Biochemist: The target is a thioredoxin-like protein from Gammaproteobacteria, possibly a single domain of it: MPHWQRNWHCNLHQVGRNEEALELLFGHLRKDLTAADGQTRKTFQEILAALGTGDALASKYRRQLYALLY

The starting binder is a nanobody: EVQLVESGGGLVQPGGSLRLSCAASGRTASSLNMGWFRQAPGQEREFVALISPSGGSTDYSDSAKGRFTISRDNAKNTVYLQMNSLKPEDTGVYFCAADKNGAFIPDYWGQGTQVTVSS

Computed backbone of the complex, before any changes:
């Protein structure tokens, strides 16, 4: 499969994987904000940053984290 | 190091308008996500709005959508919150917030400005 076709399929799976990753990570954060010595929250925030300010998935999970922090 | 100073709070009647300002100072202030949170007495601090460094992207809480508008003027390192159709439920201390991490989980907070919506 050409490299550009494999990258296109990776992008579609990456969108689904971001949502799955955020949900899994948030499940851990809900129980323990310091899970994995802070790495869980760091990874969660990195995914949010990569999605961007206006991204609907980032918006959803930012608000969930705010409710947990504040 | 970034410092944030809010202004523009006050007393307003229901249905009225206020414009809050947040002046940012320090290095790279124009490269930060910025936004507003609010806190009513006895309540947790809640998200209101955020704006990207360029001003090209925004996000709003459900309670702010359609009534509040966030904007920024990077020449002045200032972010604004135009609040229209104010309700008593909007009463609280409004905090300016900023982050450098891109996730908008704030690193910097202002001291807050009081908004009171009452007859």
């Amino acid at each position: 499969m050409p490299h550009w076709q494999r990258n296109w399929h990776c992008n579609l799976h990456q969108v689904g994987r971001n949502e799955e990753a955020l949900e899994l990570l948030f499940g851990h954060l809900r129980k323990d904000l310091t899970a994995a010595d802070g790495q869980t929250r760091k990874t969660f925030q990195e995914i949010l940053a990569a999605l961007g300010t206006g991204d609907a998935l980032a918006s959803k999970y930012r608000r969930q984290l705010y409710a947990l922090l504040y | 190091e970034v410092q944030l100073v809010e202004s523009g709070g006050g007393l307003v009647q229901p249905g009225g308008s206020l414009r809050l300002s947040c002046a940012a100072s320090g290095r790279t202030a124009s490269s930060l996500n910025m936004g507003w949170f609010r806190q009513a007495p006895g309540q947790e601090r809640e998200f209101v709005a955020l704006i990207s460094p360029s001003g090209g992207s925004t996000d709003y809480s459900d309670s702010a959508k359609g009534r509040f508008t966030i904007s920024r003027d990077n020449a002045k390192n200032t972010v604004y919150l135009q609040m229209n159709s104010l309700k008593p439920e909007d009463t609280g201390v409004y905090f300016c917030a900023a982050d450098k991490n891109g996730a908008f989980i704030p690193d910097y907070w202002g001291q807050g400005t009081q908004v009171t919506v009452s007859s």

Where do they meet?

Structural biologist: Every structure and outcome here is a computed prediction, with nothing measured experimentally. Numbering runs sequentially along each chain, without an antibody scheme. The site is mostly helical. The binder's CDR3 lies against target Gln45, Leu48, Leu65, Tyr66 and Tyr70, and framework aromatics also cover those tyrosines. CDR1 and CDR2 meet a target loop at Thr53, while CDR2 also reaches target Ser59, Arg62 and Arg63.

Biochemist: With the starting nanobody as the working design, does Gly102Ile/Phe104Leu/Ile105Ala sacrifice binding strength?

Structural biologist: Yes, predicted strength drops sharply. Binder Ile105 normally rests against target Gln45, Leu65 and Tyr66, and alanine would fill much less of that space. However, the variant has no reliable placement on the target, and any of the three replacements could contribute.

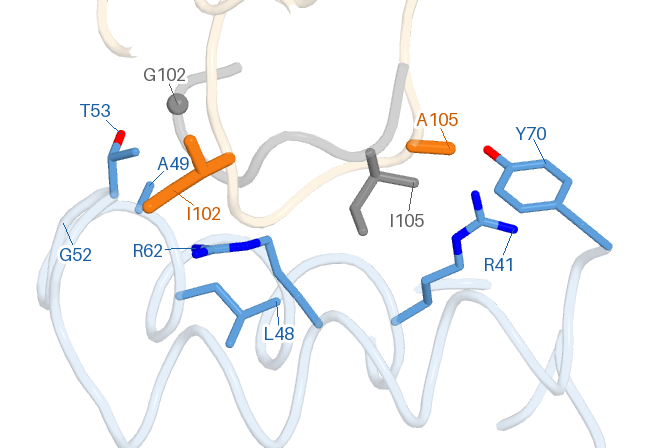
Ile105Ala and Gly102Ile overlaid on the working design's pose near target Leu48, Ala49 and Tyr70, with old side chains gray, new ones orange and target residues blue. In every panel, a dashed line is a polar contact in that particular model; only those that persist from model to model count as bonds in the text.

Biochemist: What's the likely effect of Leu50Ile/Thr58Lys/Asp59Arg?

Structural biologist: Likely a large loss in predicted binding, with no dependable pose. Binder Asp59 forms salt bridges with target Arg62 and Arg63 and a hydrogen bond to target Ser59. Arginine would face like charges there, a plausible cause, though it isn't tested alone.

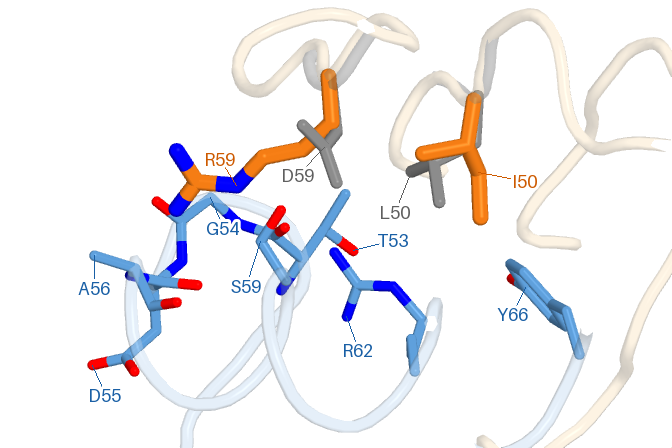
Asp59Arg and Leu50Ile overlaid near target Thr53, Ser59 and Arg62.

Biochemist: Weaker or stronger: the binder with Ile105Ser?

Structural biologist: Much weaker, as modelled. The serine hydrogen-bonds to target Arg41 and Gln45, but isoleucine's packing is gone. The pose shifts, and binder Ala103 loses target Leu48. Polar contacts apparently cannot make up for the hydrophobic side chain in this spot.

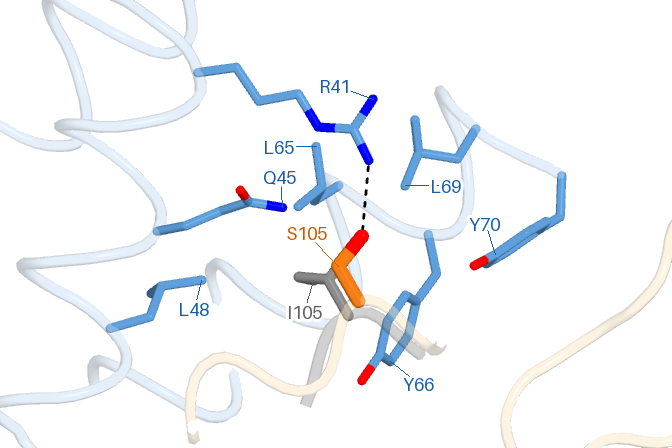
Ile105Ser among target Arg41, Gln45, Leu65 and Tyr66.

Biochemist: Summarise the binding consequence of Leu50Ile/Ser57Gly/Asp59Asn.

Structural biologist: Greatly reduced binding is predicted, and the placement becomes uncertain. Asparagine is about the size of binder Asp59 but lacks the charge that complements the target's arginines. Binder Leu50 and Ser57 both contact target Thr53, so their replacements may also cost something.

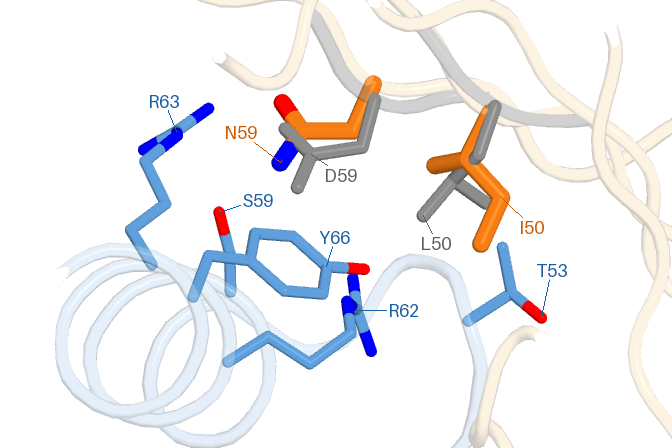
Asp59Asn and Leu50Ile superimposed beside target Ser59, Arg62 and Arg63.

Biochemist: True or false: Asn33Leu/Leu50Tyr/Asn101Tyr makes a weaker binder.

Structural biologist: True, it is predicted to be weaker. The nanobody sits differently, with its Tyr101 against target Leu12, His13 and Thr43. Binder position 33 loses its hydrogen bond to target Thr53, and position 50 leaves target Thr53 and Arg62. The new contacts seem not to compensate.

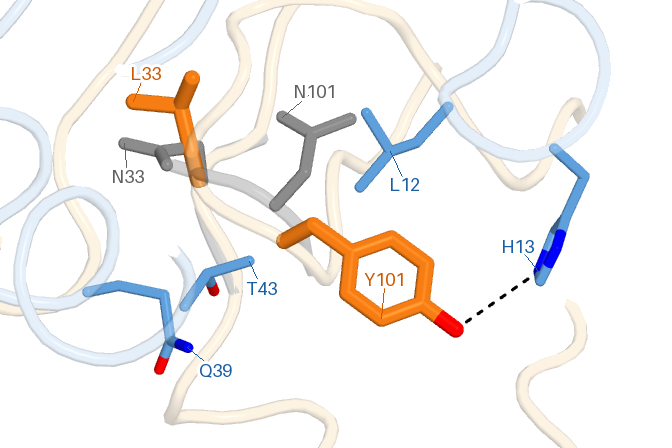
Asn101Tyr and Asn33Leu with target Leu12, His13 and Thr43, the old binder laid onto the new pose.

Biochemist: Does Ser52Thr/Phe104Val/Ile105Gly sacrifice binding strength?

Structural biologist: Yes, severely in the prediction, which settles on no clear pose. Glycine removes the side chain that lies against target Leu65 and Tyr66. That fits the Ile105Ser result, although the other two replacements may add to the loss.

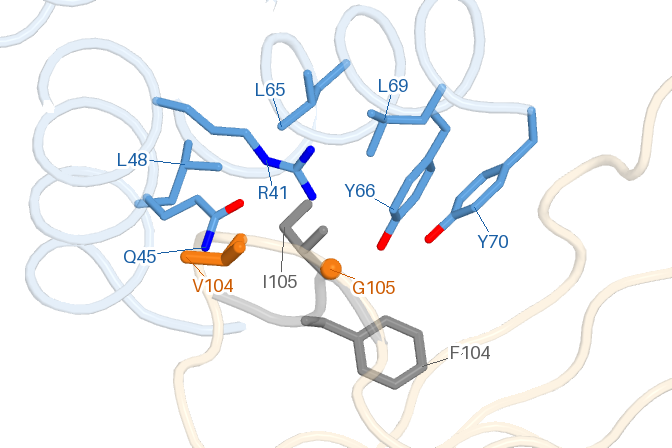
Ile105Gly and Phe104Val overlaid near target Gln45, Leu65 and Tyr66.

Biochemist: What's the likely effect of Ser52His/Gly102Ala/Pro106Val?

Structural biologist: A large loss in binding is expected. Binder Pro106 leans on target Tyr70, and its ring may help shape CDR3, while histidine adds bulk beside target Thr53. With no trustworthy model of this complex, both explanations remain tentative.

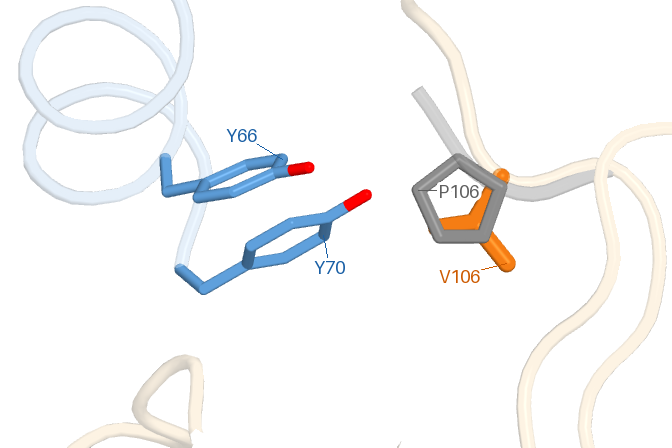
Pro106Val superimposed beside target Tyr66 and Tyr70.

Biochemist: Weaker or stronger: the binder with Gly102Gln/Phe104Gln/Ile105Tyr?

Structural biologist: Far weaker by prediction, with no convincing placement. Tyrosine may be too large for the space by target Leu65 that binder Ile105 occupies. The two glutamines also make CDR3 more polar, and the effects can't be separated.

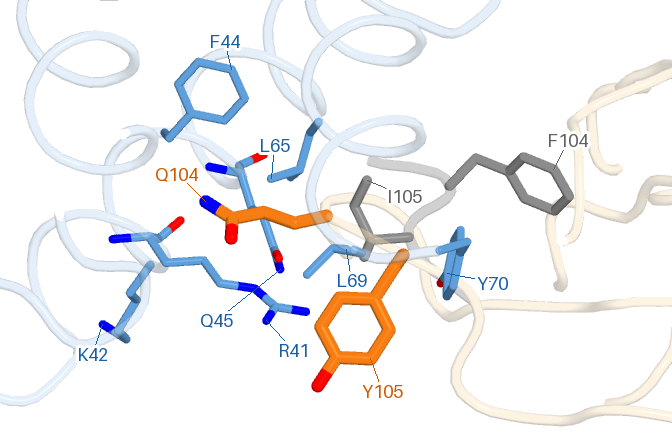
Ile105Tyr and Phe104Gln overlaid near target Arg41, Gln45 and Leu65.

Biochemist: Summarise what Ser57Thr/Gly102Arg/Phe104Asn means for binding.

Structural biologist: Sharply reduced computed binding, even with binder Ile105 intact. Binder Phe104 has a backbone hydrogen bond to target Tyr66, which asparagine could in principle keep. Perhaps the ring supports the loop, or arginine fits poorly near target Ala49, but there is no reliable pose to consult.

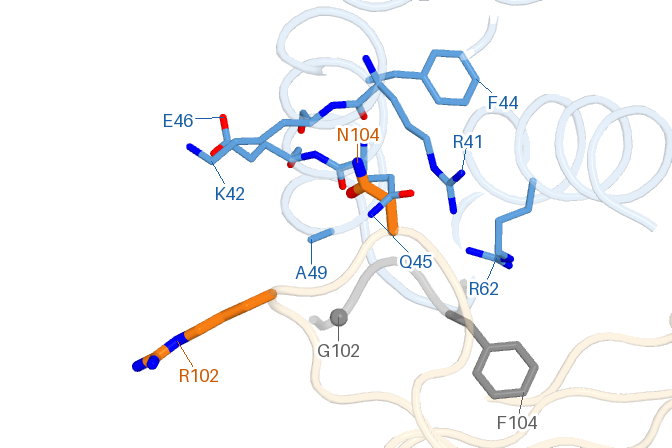
Phe104Asn and Gly102Arg superimposed near target Gln45, Ala49 and Arg62.

Biochemist: True or false: Asp59Trp/Ala103Leu/Ile105Trp weakens the binder.

Structural biologist: True, predicted binding is far weaker, and the pose is unresolved. The variant removes the charge facing target Arg62 and Arg63 and enlarges two side chains already touching target Gln45. Lost salt bridges and crowding are both plausible.

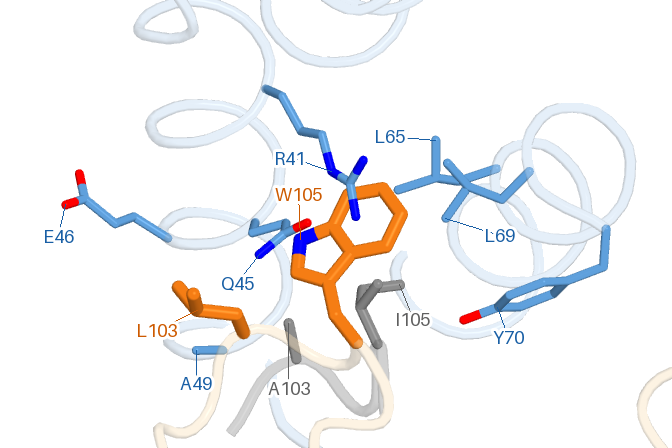
Ile105Trp and Ala103Leu overlaid near target Gln45, Ala49 and Leu65.

Biochemist: Does Phe104Trp sacrifice binding strength?

Structural biologist: Yes, modelled strength falls. Tryptophan keeps the backbone hydrogen bond to target Tyr66 and adds packing against target Arg62, so the contacts don't explain the loss. The starting nanobody remains the working design.

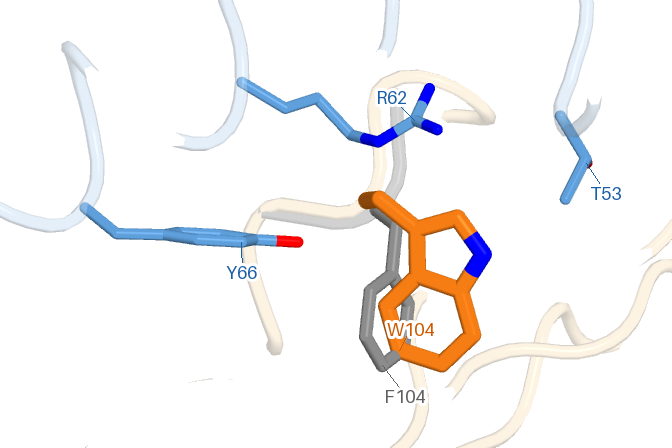
Phe104Trp beside target Thr53, Arg62 and Tyr66.

Biochemist: What's the likely effect of Ser57Leu?

Structural biologist: Likely a gain in predicted binding, and this becomes the working design. Both serine and leucine lie against target Thr53. Leucine may offer threonine's methyl group more nonpolar surface, though it gains no new partner.

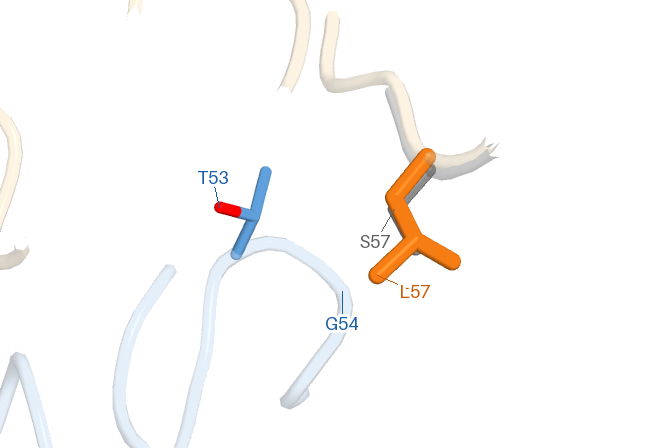
Ser57Leu beside target Thr53 and Gly54.

Biochemist: Weaker or stronger: that binder with Leu50Thr/Leu57Ser/Asp107Thr?

Structural biologist: Stronger, as computed, so all three carry forward. The restored binder Ser57 now hydrogen-bonds to the backbone of target Gly54, while binder Thr50 only grazes target Thr53 and Arg62, where leucine sits more closely. Binder Pro106 gains a backbone hydrogen bond to target Tyr70, and binder Ser52 eases away from target Thr53.

Binder position 107 has no consistent contact before or after. Since serine at 57 merely returns to the start, the gain presumably involves Leu50Thr, Asp107Thr or both.

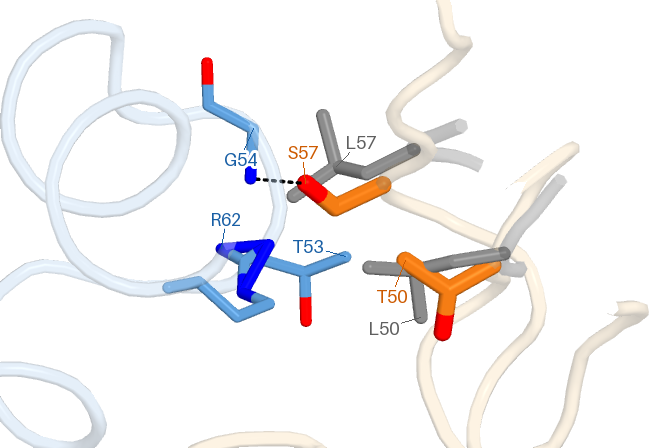
Leu57Ser and Leu50Thr beside target Thr53, Gly54 and Arg62.

Biochemist: Summarise the binding consequence of Asn101Leu/Gly102Leu/Ile105Met.

Structural biologist: Much reduced predicted binding, without a dependable pose. Binder Asn101 and Gly102 only brush the target, whereas Ile105 sits against target Gln45, Leu65 and Tyr66. Methionine is hydrophobic too, but unbranched and more flexible, so shape may matter. The leucines could also be responsible.

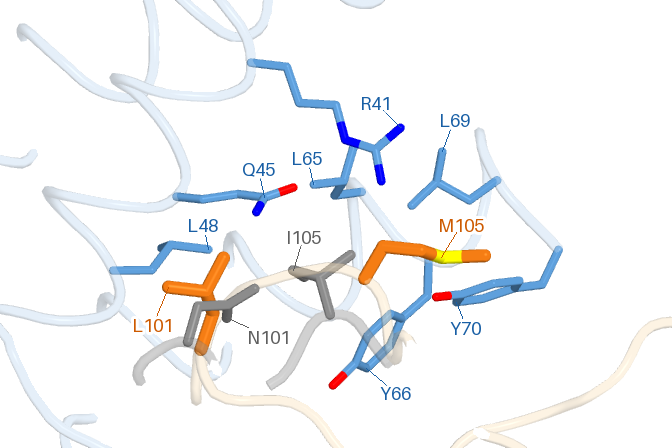
Ile105Met and Asn101Leu overlaid near target Gln45, Leu65 and Tyr66.

Biochemist: True or false: Ser52Tyr/Ser57Tyr/Ala103Tyr makes a weaker binder.

Structural biologist: True, far weaker in the prediction, and its placement is unclear. In the working design, Ala103 nestles against target Gln45 and Leu48 and has a backbone hydrogen bond to target Arg62. Three large rings may crowd the interface, and the serine that bonds to target Gly54 is removed.

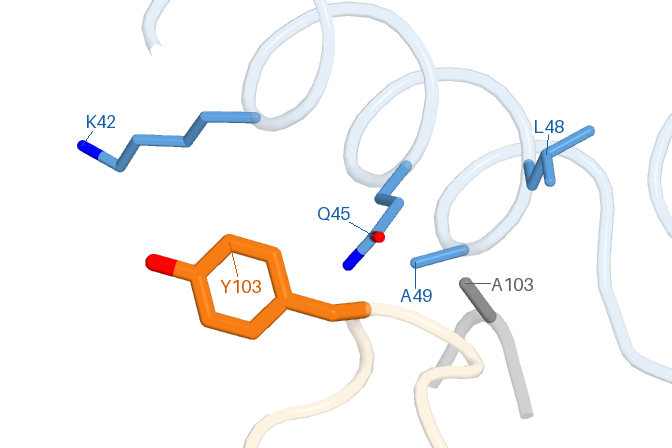
Ala103Tyr superimposed near target Gln45, Leu48 and Ala49.

Biochemist: Does Gly102Leu sacrifice binding strength?

Structural biologist: Yes, predicted strength falls steeply, and no reliable pose emerges. Binder Gly102 makes only glancing contact with target Ala49, so lost packing is an unlikely cause. In this design, the loop may need glycine's flexibility or lack room for leucine.

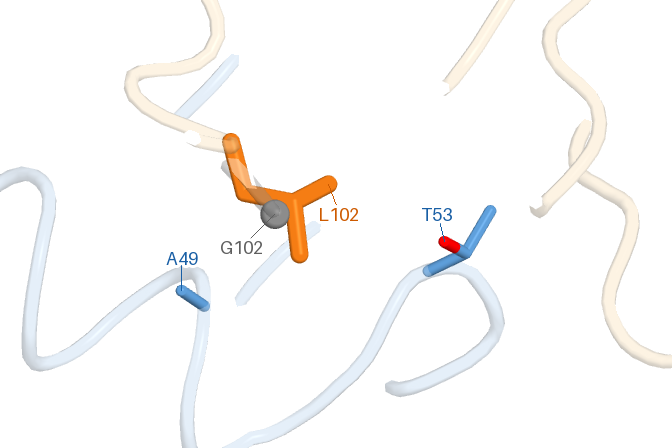
Gly102Leu overlaid beside target Ala49 and Thr53.

Biochemist: What's the likely effect of Asn33Ser/Ser57Asn/Gly102Leu?

Structural biologist: A gain in binding is expected, and all three are kept. Binder Leu102 now rests on target Ala49 and Gly52. Binder Ala103 also reaches target Ala49, and binder Ile105 adds target Leu48. Binder Asn57 lies against target Thr53 in place of serine's bond to Gly54. Binder position 33 gives up its hydrogen bond to target Thr53, and a salt bridge between binder Asp62 and target Arg63 disappears.

Because Gly102Leu alone is so unfavorable, its effect depends on one or both companions. Perhaps the smaller Ser33 lets the binder settle differently around the target loop, making room for leucine.

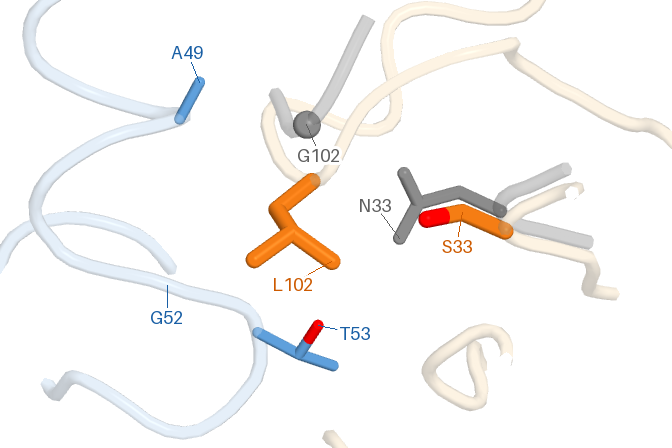
Gly102Leu and Asn33Ser beside target Ala49, Gly52 and Thr53.

Biochemist: Which design is best overall?

Structural biologist: This working design, whose predicted binding is far better than the start's and whose interface is confidently modelled. It carries Asn33Ser/Leu50Thr/Ser57Asn/Gly102Leu/Asp107Thr: EVQLVESGGGLVQPGGSLRLSCAASGRTASSLSMGWFRQAPGQEREFVATISPSGGNTDYSDSAKGRFTISRDNAKNTVYLQMNSLKPEDTGVYFCAADKNLAFIPTYWGQGTQVTVSS

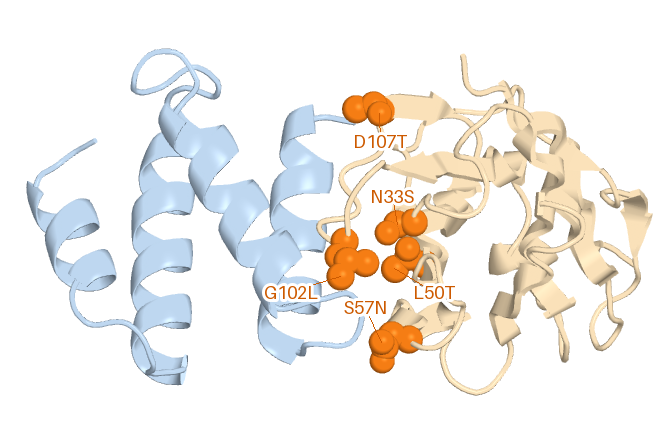
The whole final complex, with the target pale blue, the binder pale orange and side chains that differ from the start as orange spheres.

Biochemist: So what does this target want from a binder?

Structural biologist: The predictions favor a closely fitted, hydrophobic CDR3. Binder Ile105 is central, contacting target Gln45, Leu48, Arg62, Leu65 and Tyr66. Every variant replacing it fares far worse, though only serine is tested alone. Beside it, the binder keeps a small Ala103, Phe104 in preference to tryptophan, and Pro106, each with a backbone hydrogen bond. Leucine at 102 suits target Ala49 and Gly52, but is favored only in the design with Ser33 and Asn57.

Outside CDR3, the favored designs keep an acidic side chain at binder position 59, facing target Arg62. Framework Phe37, Phe47 and Trp109 cover target Tyr66 and Tyr70, although no variant probes them. Binder position 57 is more permissive, taking leucine, serine or asparagine according to context.

The predictions argue against shrinking binder Ile105 to a polar residue and, less directly, against removing Asp59's charge or adding bulk at binder positions 103 and 105. They favor preserving that core while adjusting, in combination, the binder residues around the target's Thr53 loop.